# Nanobody design against a SHOCT domain-containing protein

The target is a SHOCT domain-containing protein from the Terrabacteria group, possibly just one domain of it. Its site is a largely helical surface where aromatic and aliphatic side chains lie among charged ones.

Target sequence: MKISGPQDREPTAQELQELEKLKAIIERTIADGKLTKAEFTRIKNVIRADNKVTFEEMRLVTTLIYEKIEIGELVWVWD

Starting nanobody: QVQLQESGGGLVQPGGSLRLSCAASGTIGRNSALGWYRQAPGKERELVASIFREHLIFYAESVEGRFTISRDNVKNTLYLQMNSLKPEDTAMYYCRDQRKDSWGQGTQVTVSS

Predicted complex (target, then binder):
């Protein structure tokens, strides 16, 4: 049984293109296994420029950043 | 059985404040990716704020500086402090555990004179 909540709309072609750009930016940023506050801020600014695909963008952040921090593959660096 | 329950919405004048709460039925561990989303009538849902491990915090540009997300892991509760409210903040507000793909039922916030 589904509860009231998210909208299951398919992304447009433009939205998919923007998601691939975000993914590439995140992957390049975390390639050395480290994430600084400045780097996270840049990622946040990219996401804020693309306000239309909030679920898919947060899914990328969750899988590429948060889950990797949880398992130790990505380390948050204070600077 | 509801896993997430929002509360604290209501009617408020422009410039006013509200504090939303989201109670979780289970433990929200340090690795929970929690967030607030909102949806105005006729519009798509949008992220308002998210928090991971208390320090990886993200705000939508439209609310940064006015809203504060926080969590209390002892109470298993996510909060959203909303200050300097504007009519454009009027929406149904939902809390979400992004890793478990679970949502609350929503709480209505209406900013009107």
């Amino acid at each position: 049984m589904k509860i009231s909540g998210p909208q299951d709309r398919e992304p447009t072609a433009q939205e998919l293109q923007e998601l691939e750009k975000l993914k590439a930016i995140i992957e390049r940023t975390i390639a050395d296994g480290k994430l600084t506050k400045a780097e996270f801020t840049r990622i946040k600014n990219v996401i804020r420029a693309d306000n239309k695909v909030t679920f898919e963008e947060m899914r990328l952040v969750t899988t590429l950043i948060y889950e990797k921090i949880e398992i130790g593959e990505l380390v948050w660096v204070w600077d | 059985q509801v896993q997430l329950q929002e509360s604290g919405g209501g009617l408020v004048q422009p410039g006013g404040s509200l504090r939303l709460s989201c109670a979780a039925s289970g433990t929200i561990g340090r690795n929970s990716a929690l967030g607030w989303y909102r949806q105005a009538p006729g519009k798509e849902r949008e992220l308002v704020a998210s928090i991971f491990r208390e320090h990886l915090i993200f705000y939508a540009e439209s609310v940064e500086g006015r809203f504060t997300i926080s969590r209390d892991n002892v109470k298993n509760t996510l909060y959203l402090q909303m200050n300097s409210l504007k009519p454009e903040d009027t929406a149904m507000y939902y809390c979400r555990d992004q890793r478990k793909d679970s949502w609350g039922q929503g709480t209505q916030v209406t900013v009107s004179s």

All structures here are computed, so read every effect on binding as a prediction, not a measurement. Residues are numbered sequentially along each chain, not by an antibody scheme.

## 1. A33Y/F52V

The binder's Ala33 (CDR1) and Phe52 (CDR2) both rest against target Tyr66, and Phe52 also meets Ile69. Replacing them is predicted to diminish binding. Tyr33 gains contacts, including a hydrogen bond to target Glu70, but Val52 loses Ile69 and CDR2 loses contacts with Phe40 and Lys44. The redistributed bulk may unseat that loop.

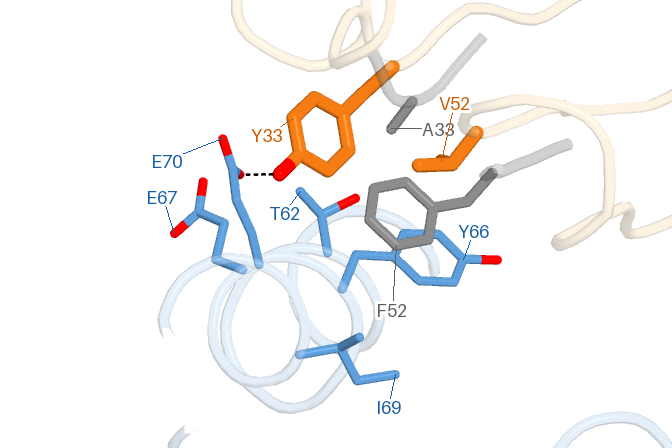
A33Y/F52V, with old side chains in gray, new ones in orange and target residues, including Tyr66, Ile69 and Glu70, in blue. Here and below, any dashes link polar atoms that lie close in one sampled model; the text follows the consensus of the predictions, so the two can differ.

## 2. F52H/R53H

Phe52 lies against target Tyr66 and Ile69, while its CDR2 neighbour Arg53 grazes Ile69 and Glu70. The modelled interface deteriorates. This candidate cannot be placed reliably on the target, so contacts offer no explanation.

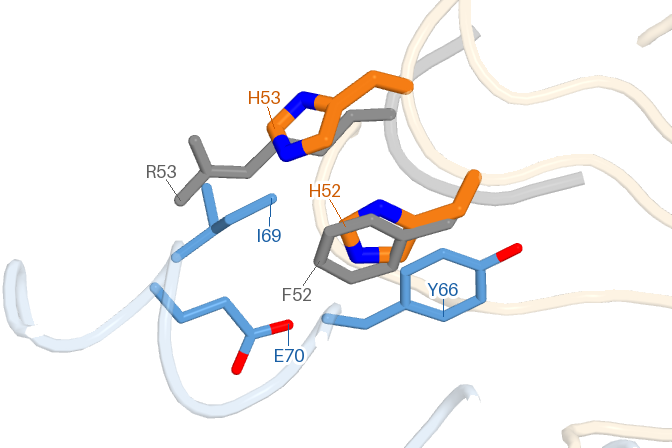
F52H/R53H beside target Tyr66, Ile69 and Glu70.

## 3. F58V/Q98W

Phe58 (CDR2) contacts target Lys44, Ile47 and Arg48; Gln98 (CDR3) touches target Met58 and hydrogen-bonds to Thr62. Predicted binding is essentially unchanged, and neither substitution is kept. Val58 meets target Phe40, Lys44 and Met58, while Trp98 trades the hydrogen bond for contact with Phe55. Gains and losses may cancel.

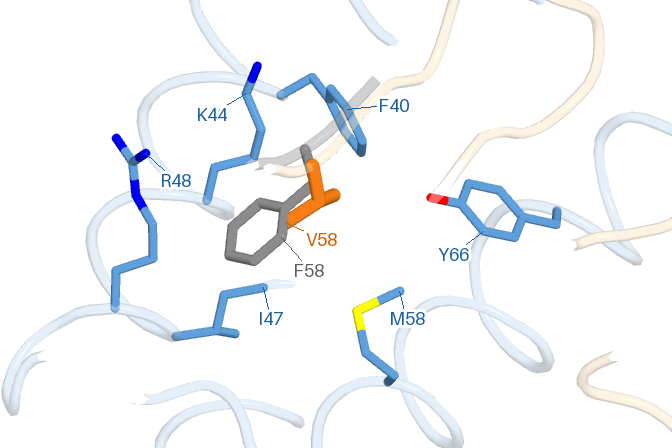
F58V among target Phe40, Lys44, Ile47, Arg48 and Met58.

## 4. I57A/Q98M

The backbone of Ile57 (CDR2) hydrogen-bonds to target Lys44, and binder Gln98 engages Met58 and Thr62. This pair is predicted to diminish binding. Ala57 only brushes the target, Met98 retains just Met58, and binder Leu56 leaves Tyr66. Losing both hydrogen bonds is a plausible cause.

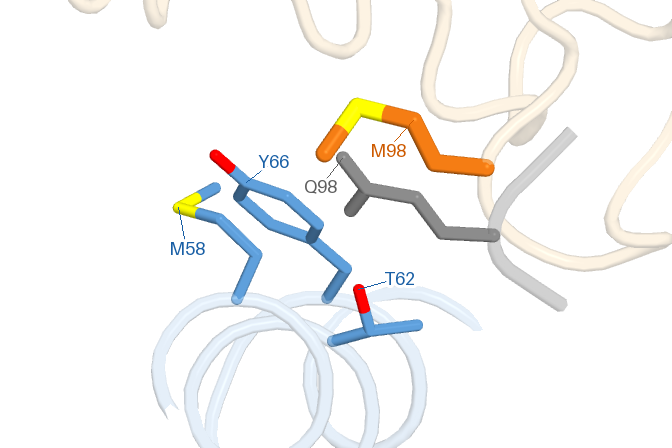
Q98M near target Met58, Thr62 and Tyr66.

## 5. S50I/R53W

In CDR2, Ser50 lightly touches target Met58 and Tyr66, and Arg53 skims Ile69 and Glu70. With both replaced, the modelled interface deteriorates sharply. No dependable binding arrangement emerges, leaving the cause uncertain.

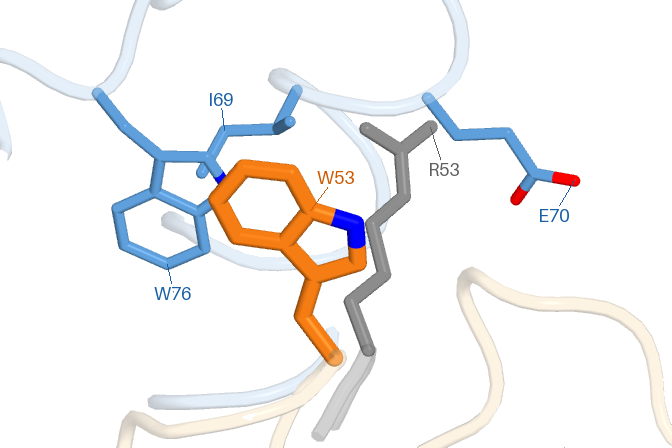
R53W with target Ile69, Glu70 and Trp76.

## 6. L56S/Y59H

Leu56 (CDR2) sits among target Phe40, Tyr66 and Trp76, whereas binder Tyr59 scarcely reaches Arg48. The substitutions are predicted to diminish binding. Ser56 hydrogen-bonds to Tyr66 and keeps Trp76 but loses Phe40; the His59 backbone bonds to Arg48. These polar links probably cannot replace leucine's packing in an aromatic patch.

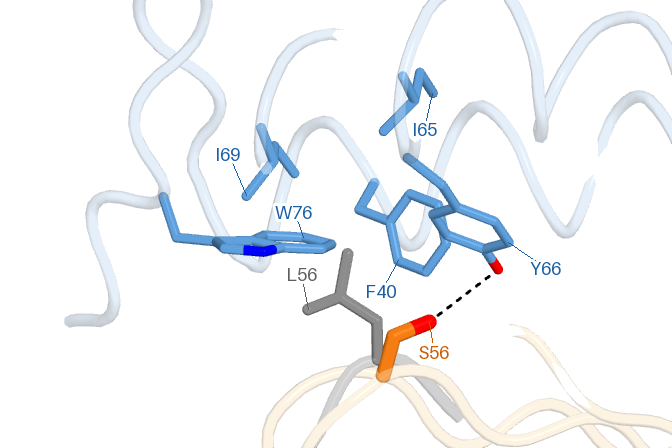
L56S amid target Phe40, Tyr66 and Trp76.

## 7. H55M/R99I

His55 (CDR2) leans on target Trp76 and Trp78. Arg99 (CDR3) touches target Thr62 and forms salt bridges with Glu67 and Glu70. The modelled interface holds about level, so the starting nanobody remains the best design so far. Met55 keeps both tryptophans, and Ile99 touches the glutamates without pairing charges. Added packing by binder Phe52 and Phe58 may compensate.

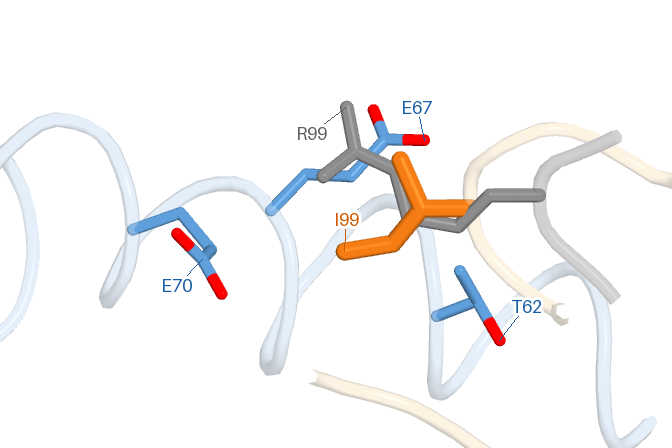
R99I facing target Thr62, Glu67 and Glu70.

## 8. N31T/A33S

In CDR1, Asn31 contacts target Glu70 and Ala33 contacts target Tyr66. Binding is predicted to diminish. Both contacts survive and Thr31 adds a hydrogen bond to Glu70, but binder Arg99 loses its Thr62 contact and Glu67 salt bridge. The cost may arise indirectly, through CDR3.

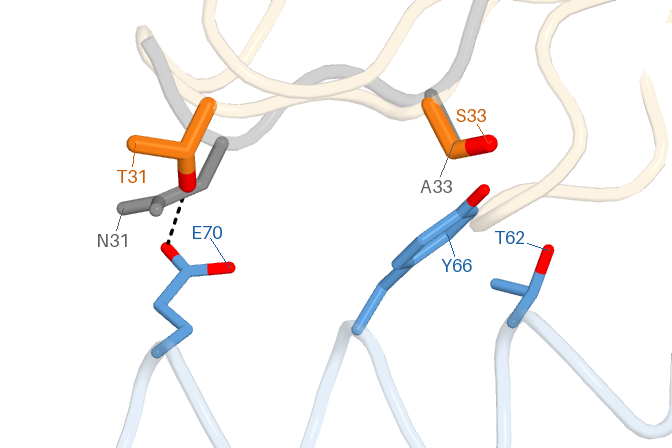
N31T/A33S alongside target Thr62, Tyr66 and Glu70.

## 9. F52Y/R99K

Binder Phe52 presses on target Tyr66 and Ile69, while Arg99 pairs with target Glu67 and Glu70. The modelled interface improves, making this the best design so far. Tyr52 preserves the packing and adds a hydrogen bond to the Tyr66 backbone; Lys99 keeps target Thr62 and the Glu70 salt bridge. Either the added hydroxyl or the slimmer cation could be responsible.

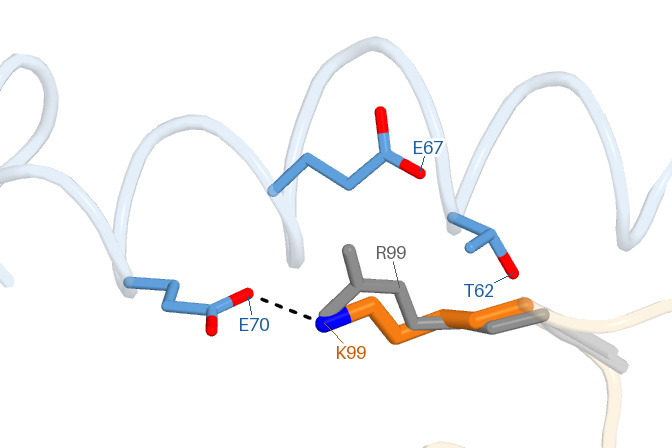
R99K near target Thr62, Glu67 and Glu70.

## 10. Y52F/F58I

Binder Tyr52, hydrogen-bonded to the backbone of target Tyr66, reverts to phenylalanine, and Phe58, now against target Lys44 and Ile47, becomes isoleucine. This is predicted to boost binding, and both are carried forward with Lys99. Phe52 still covers Tyr66 and Ile69, so the hydroxyl appears dispensable. Ile58 reaches target Phe40, Lys44 and Met58. A branched aliphatic group may suit this surface, although valine made the same contacts without a net gain alongside Q98W.

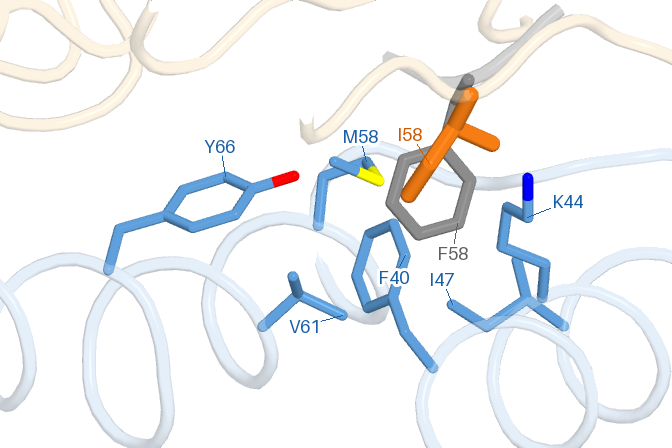
F58I among target Phe40, Lys44, Ile47 and Met58.

## 11. S50Y/L56M

Binder Ser50 skirts target Met58 and Tyr66, and Leu56 nestles against target Phe40, Tyr66 and Trp76. The modelled interface deteriorates markedly. Tyr50 presses on Met58 and Tyr66 and hydrogen-bonds to target Thr62, but Met56 holds only Tyr66 and Ile69, and binder Ala33 and Phe52 each lose a contact. The large ring may displace its neighbours.

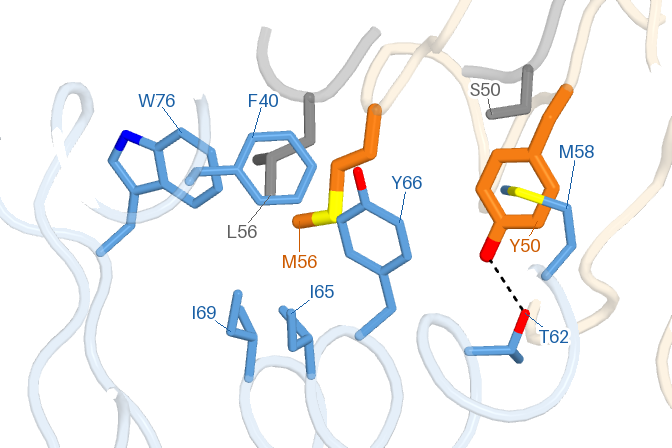
S50Y/L56M with target Phe40, Met58, Thr62, Tyr66, Ile69 and Trp76.

## 12. S50A/Y59L

Binder Ser50 borders target Met58 and Tyr66, and the Tyr59 backbone now hydrogen-bonds to target Arg48. The candidate is predicted to diminish binding. Ala50 grazes only Met58 and Leu59 keeps the backbone bond, differences too small to explain the result.

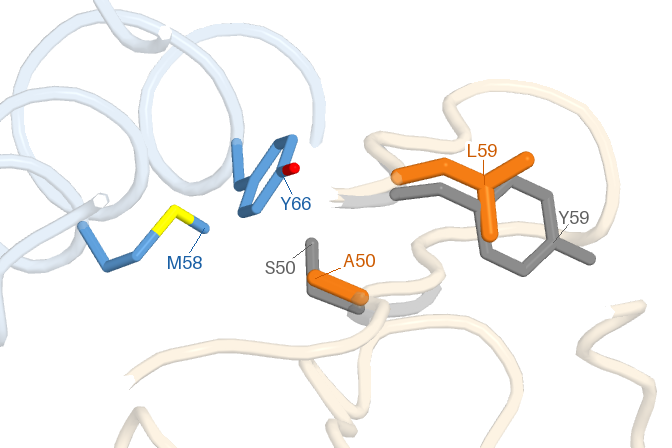
S50A/Y59L shown with target Met58 and Tyr66.

## 13. N31S/Y59W

Binder Asn31 rests on target Glu70, while Tyr59 holds target Arg48 through its backbone. Predicted binding diminishes greatly. Ser31 has no stable target contact, and Trp59 retains the backbone bond. The lost CDR1 contact may matter, as may the fit of tryptophan within the nanobody.

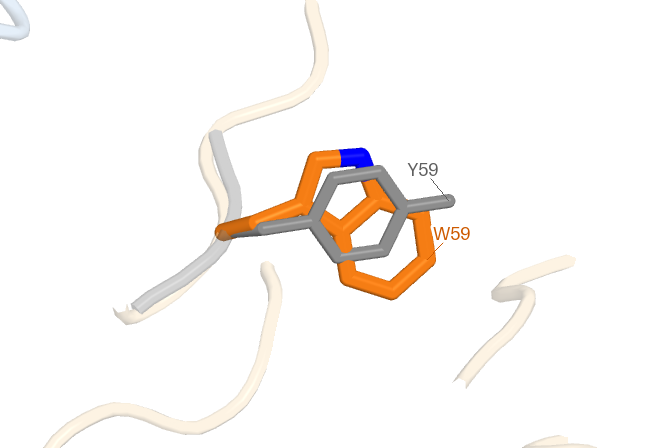
Y59W, with no target residue close enough to be drawn.

## 14. L56M/R96K

Binder Leu56 contacts target Phe40, Tyr66 and Trp76. Arg96 (CDR3) touches target Phe55 but lies near the target's similarly charged Arg59. The pair is predicted to boost binding and joins the best design so far. Met56, here with Ser50 intact, keeps its aromatic partners and adds target Ile69. Lys96 retains Phe55 without the close approach to Arg59. Fuller packing and reduced repulsion may both contribute.

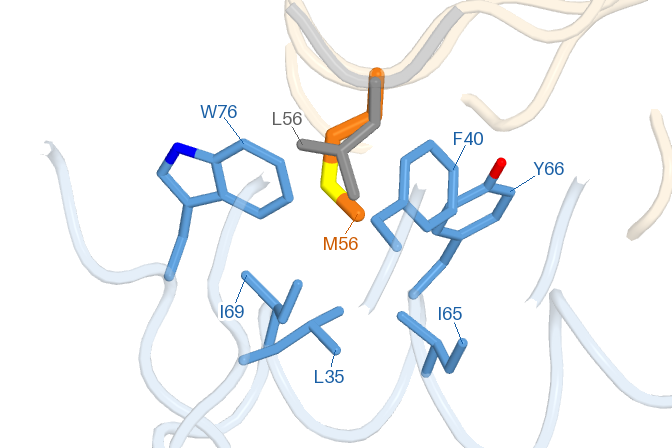
L56M surrounded by target Phe40, Tyr66, Ile69 and Trp76.

## 15. S50I/Y59R

Binder Ser50 sits at the edge of target Met58 and Tyr66, with the Tyr59 backbone bonded to target Arg48. The modelled interface deteriorates severely. Ile50 and Arg59 preserve those contacts, but binder Asp101 loses its salt bridge to the target's Arg59. Local contacts do not account for so large a decline.

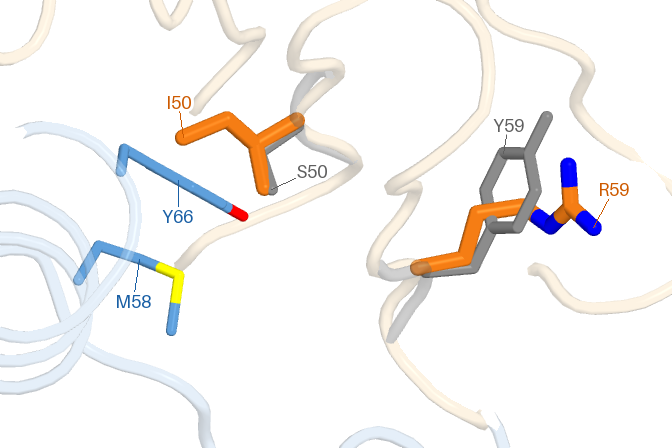
S50I/Y59R shown with target Met58 and Tyr66.

## 16. S50V/K96S

Binder Ser50 makes glancing contact with target Met58 and Tyr66, and Lys96 lies against target Phe55. Changing both is predicted to diminish binding substantially. Val50 settles against Met58, but Ser96 hardly reaches Phe55, and framework Glu44 loses its salt bridge to target Lys52. Lost packing and a shifted framework are plausible causes.

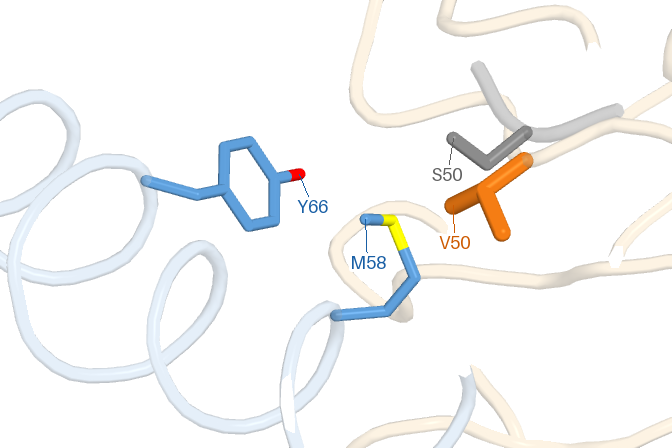
S50V beside target Met58 and Tyr66.

## The resulting design and what the target favors

Candidate 14 is the best overall. It carries L56M/F58I/R96K/R99K, and its confidently modelled interface is greatly improved over the start.

Final sequence: QVQLQESGGGLVQPGGSLRLSCAASGTIGRNSALGWYRQAPGKERELVASIFREHMIIYAESVEGRFTISRDNVKNTLYLQMNSLKPEDTAMYYCKDQKKDSWGQGTQVTVSS

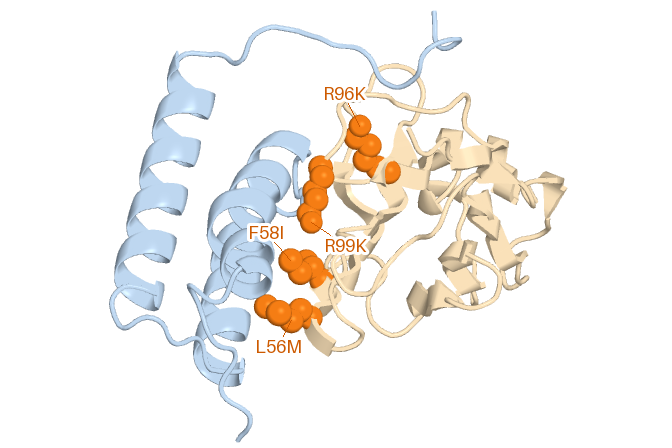
The whole complex, with the target in pale blue, the binder in pale orange and the L56M/F58I/R96K/R99K side chains as orange spheres.

The predictions favor a hydrophobic CDR2: an aromatic Phe52 or Tyr52 against target Tyr66 and Ile69, flexible Met56 spanning target Phe40, Tyr66, Ile69 and Trp76, and branched Ile58 against target Phe40, Lys44 and Met58. In CDR3, they favor Lys96 on target Phe55, Gln98 by target Met58 and Thr62, and Lys99 paired with target Glu70. The framework also contributes, with Tyr37 and Trp103 on target Phe55 and acidic Glu44 and Glu64 opposite basic residues.

Substitutions always came in pairs, so individual preferences remain inferences. The most consistent is to retain the binder's small, polar Ser50 and its Tyr59, since every candidate replacing either loses predicted binding. The models also argue for leaving binder Asn31 and Ala33 alone, and for avoiding a small polar residue at 56 or a short side chain at 96.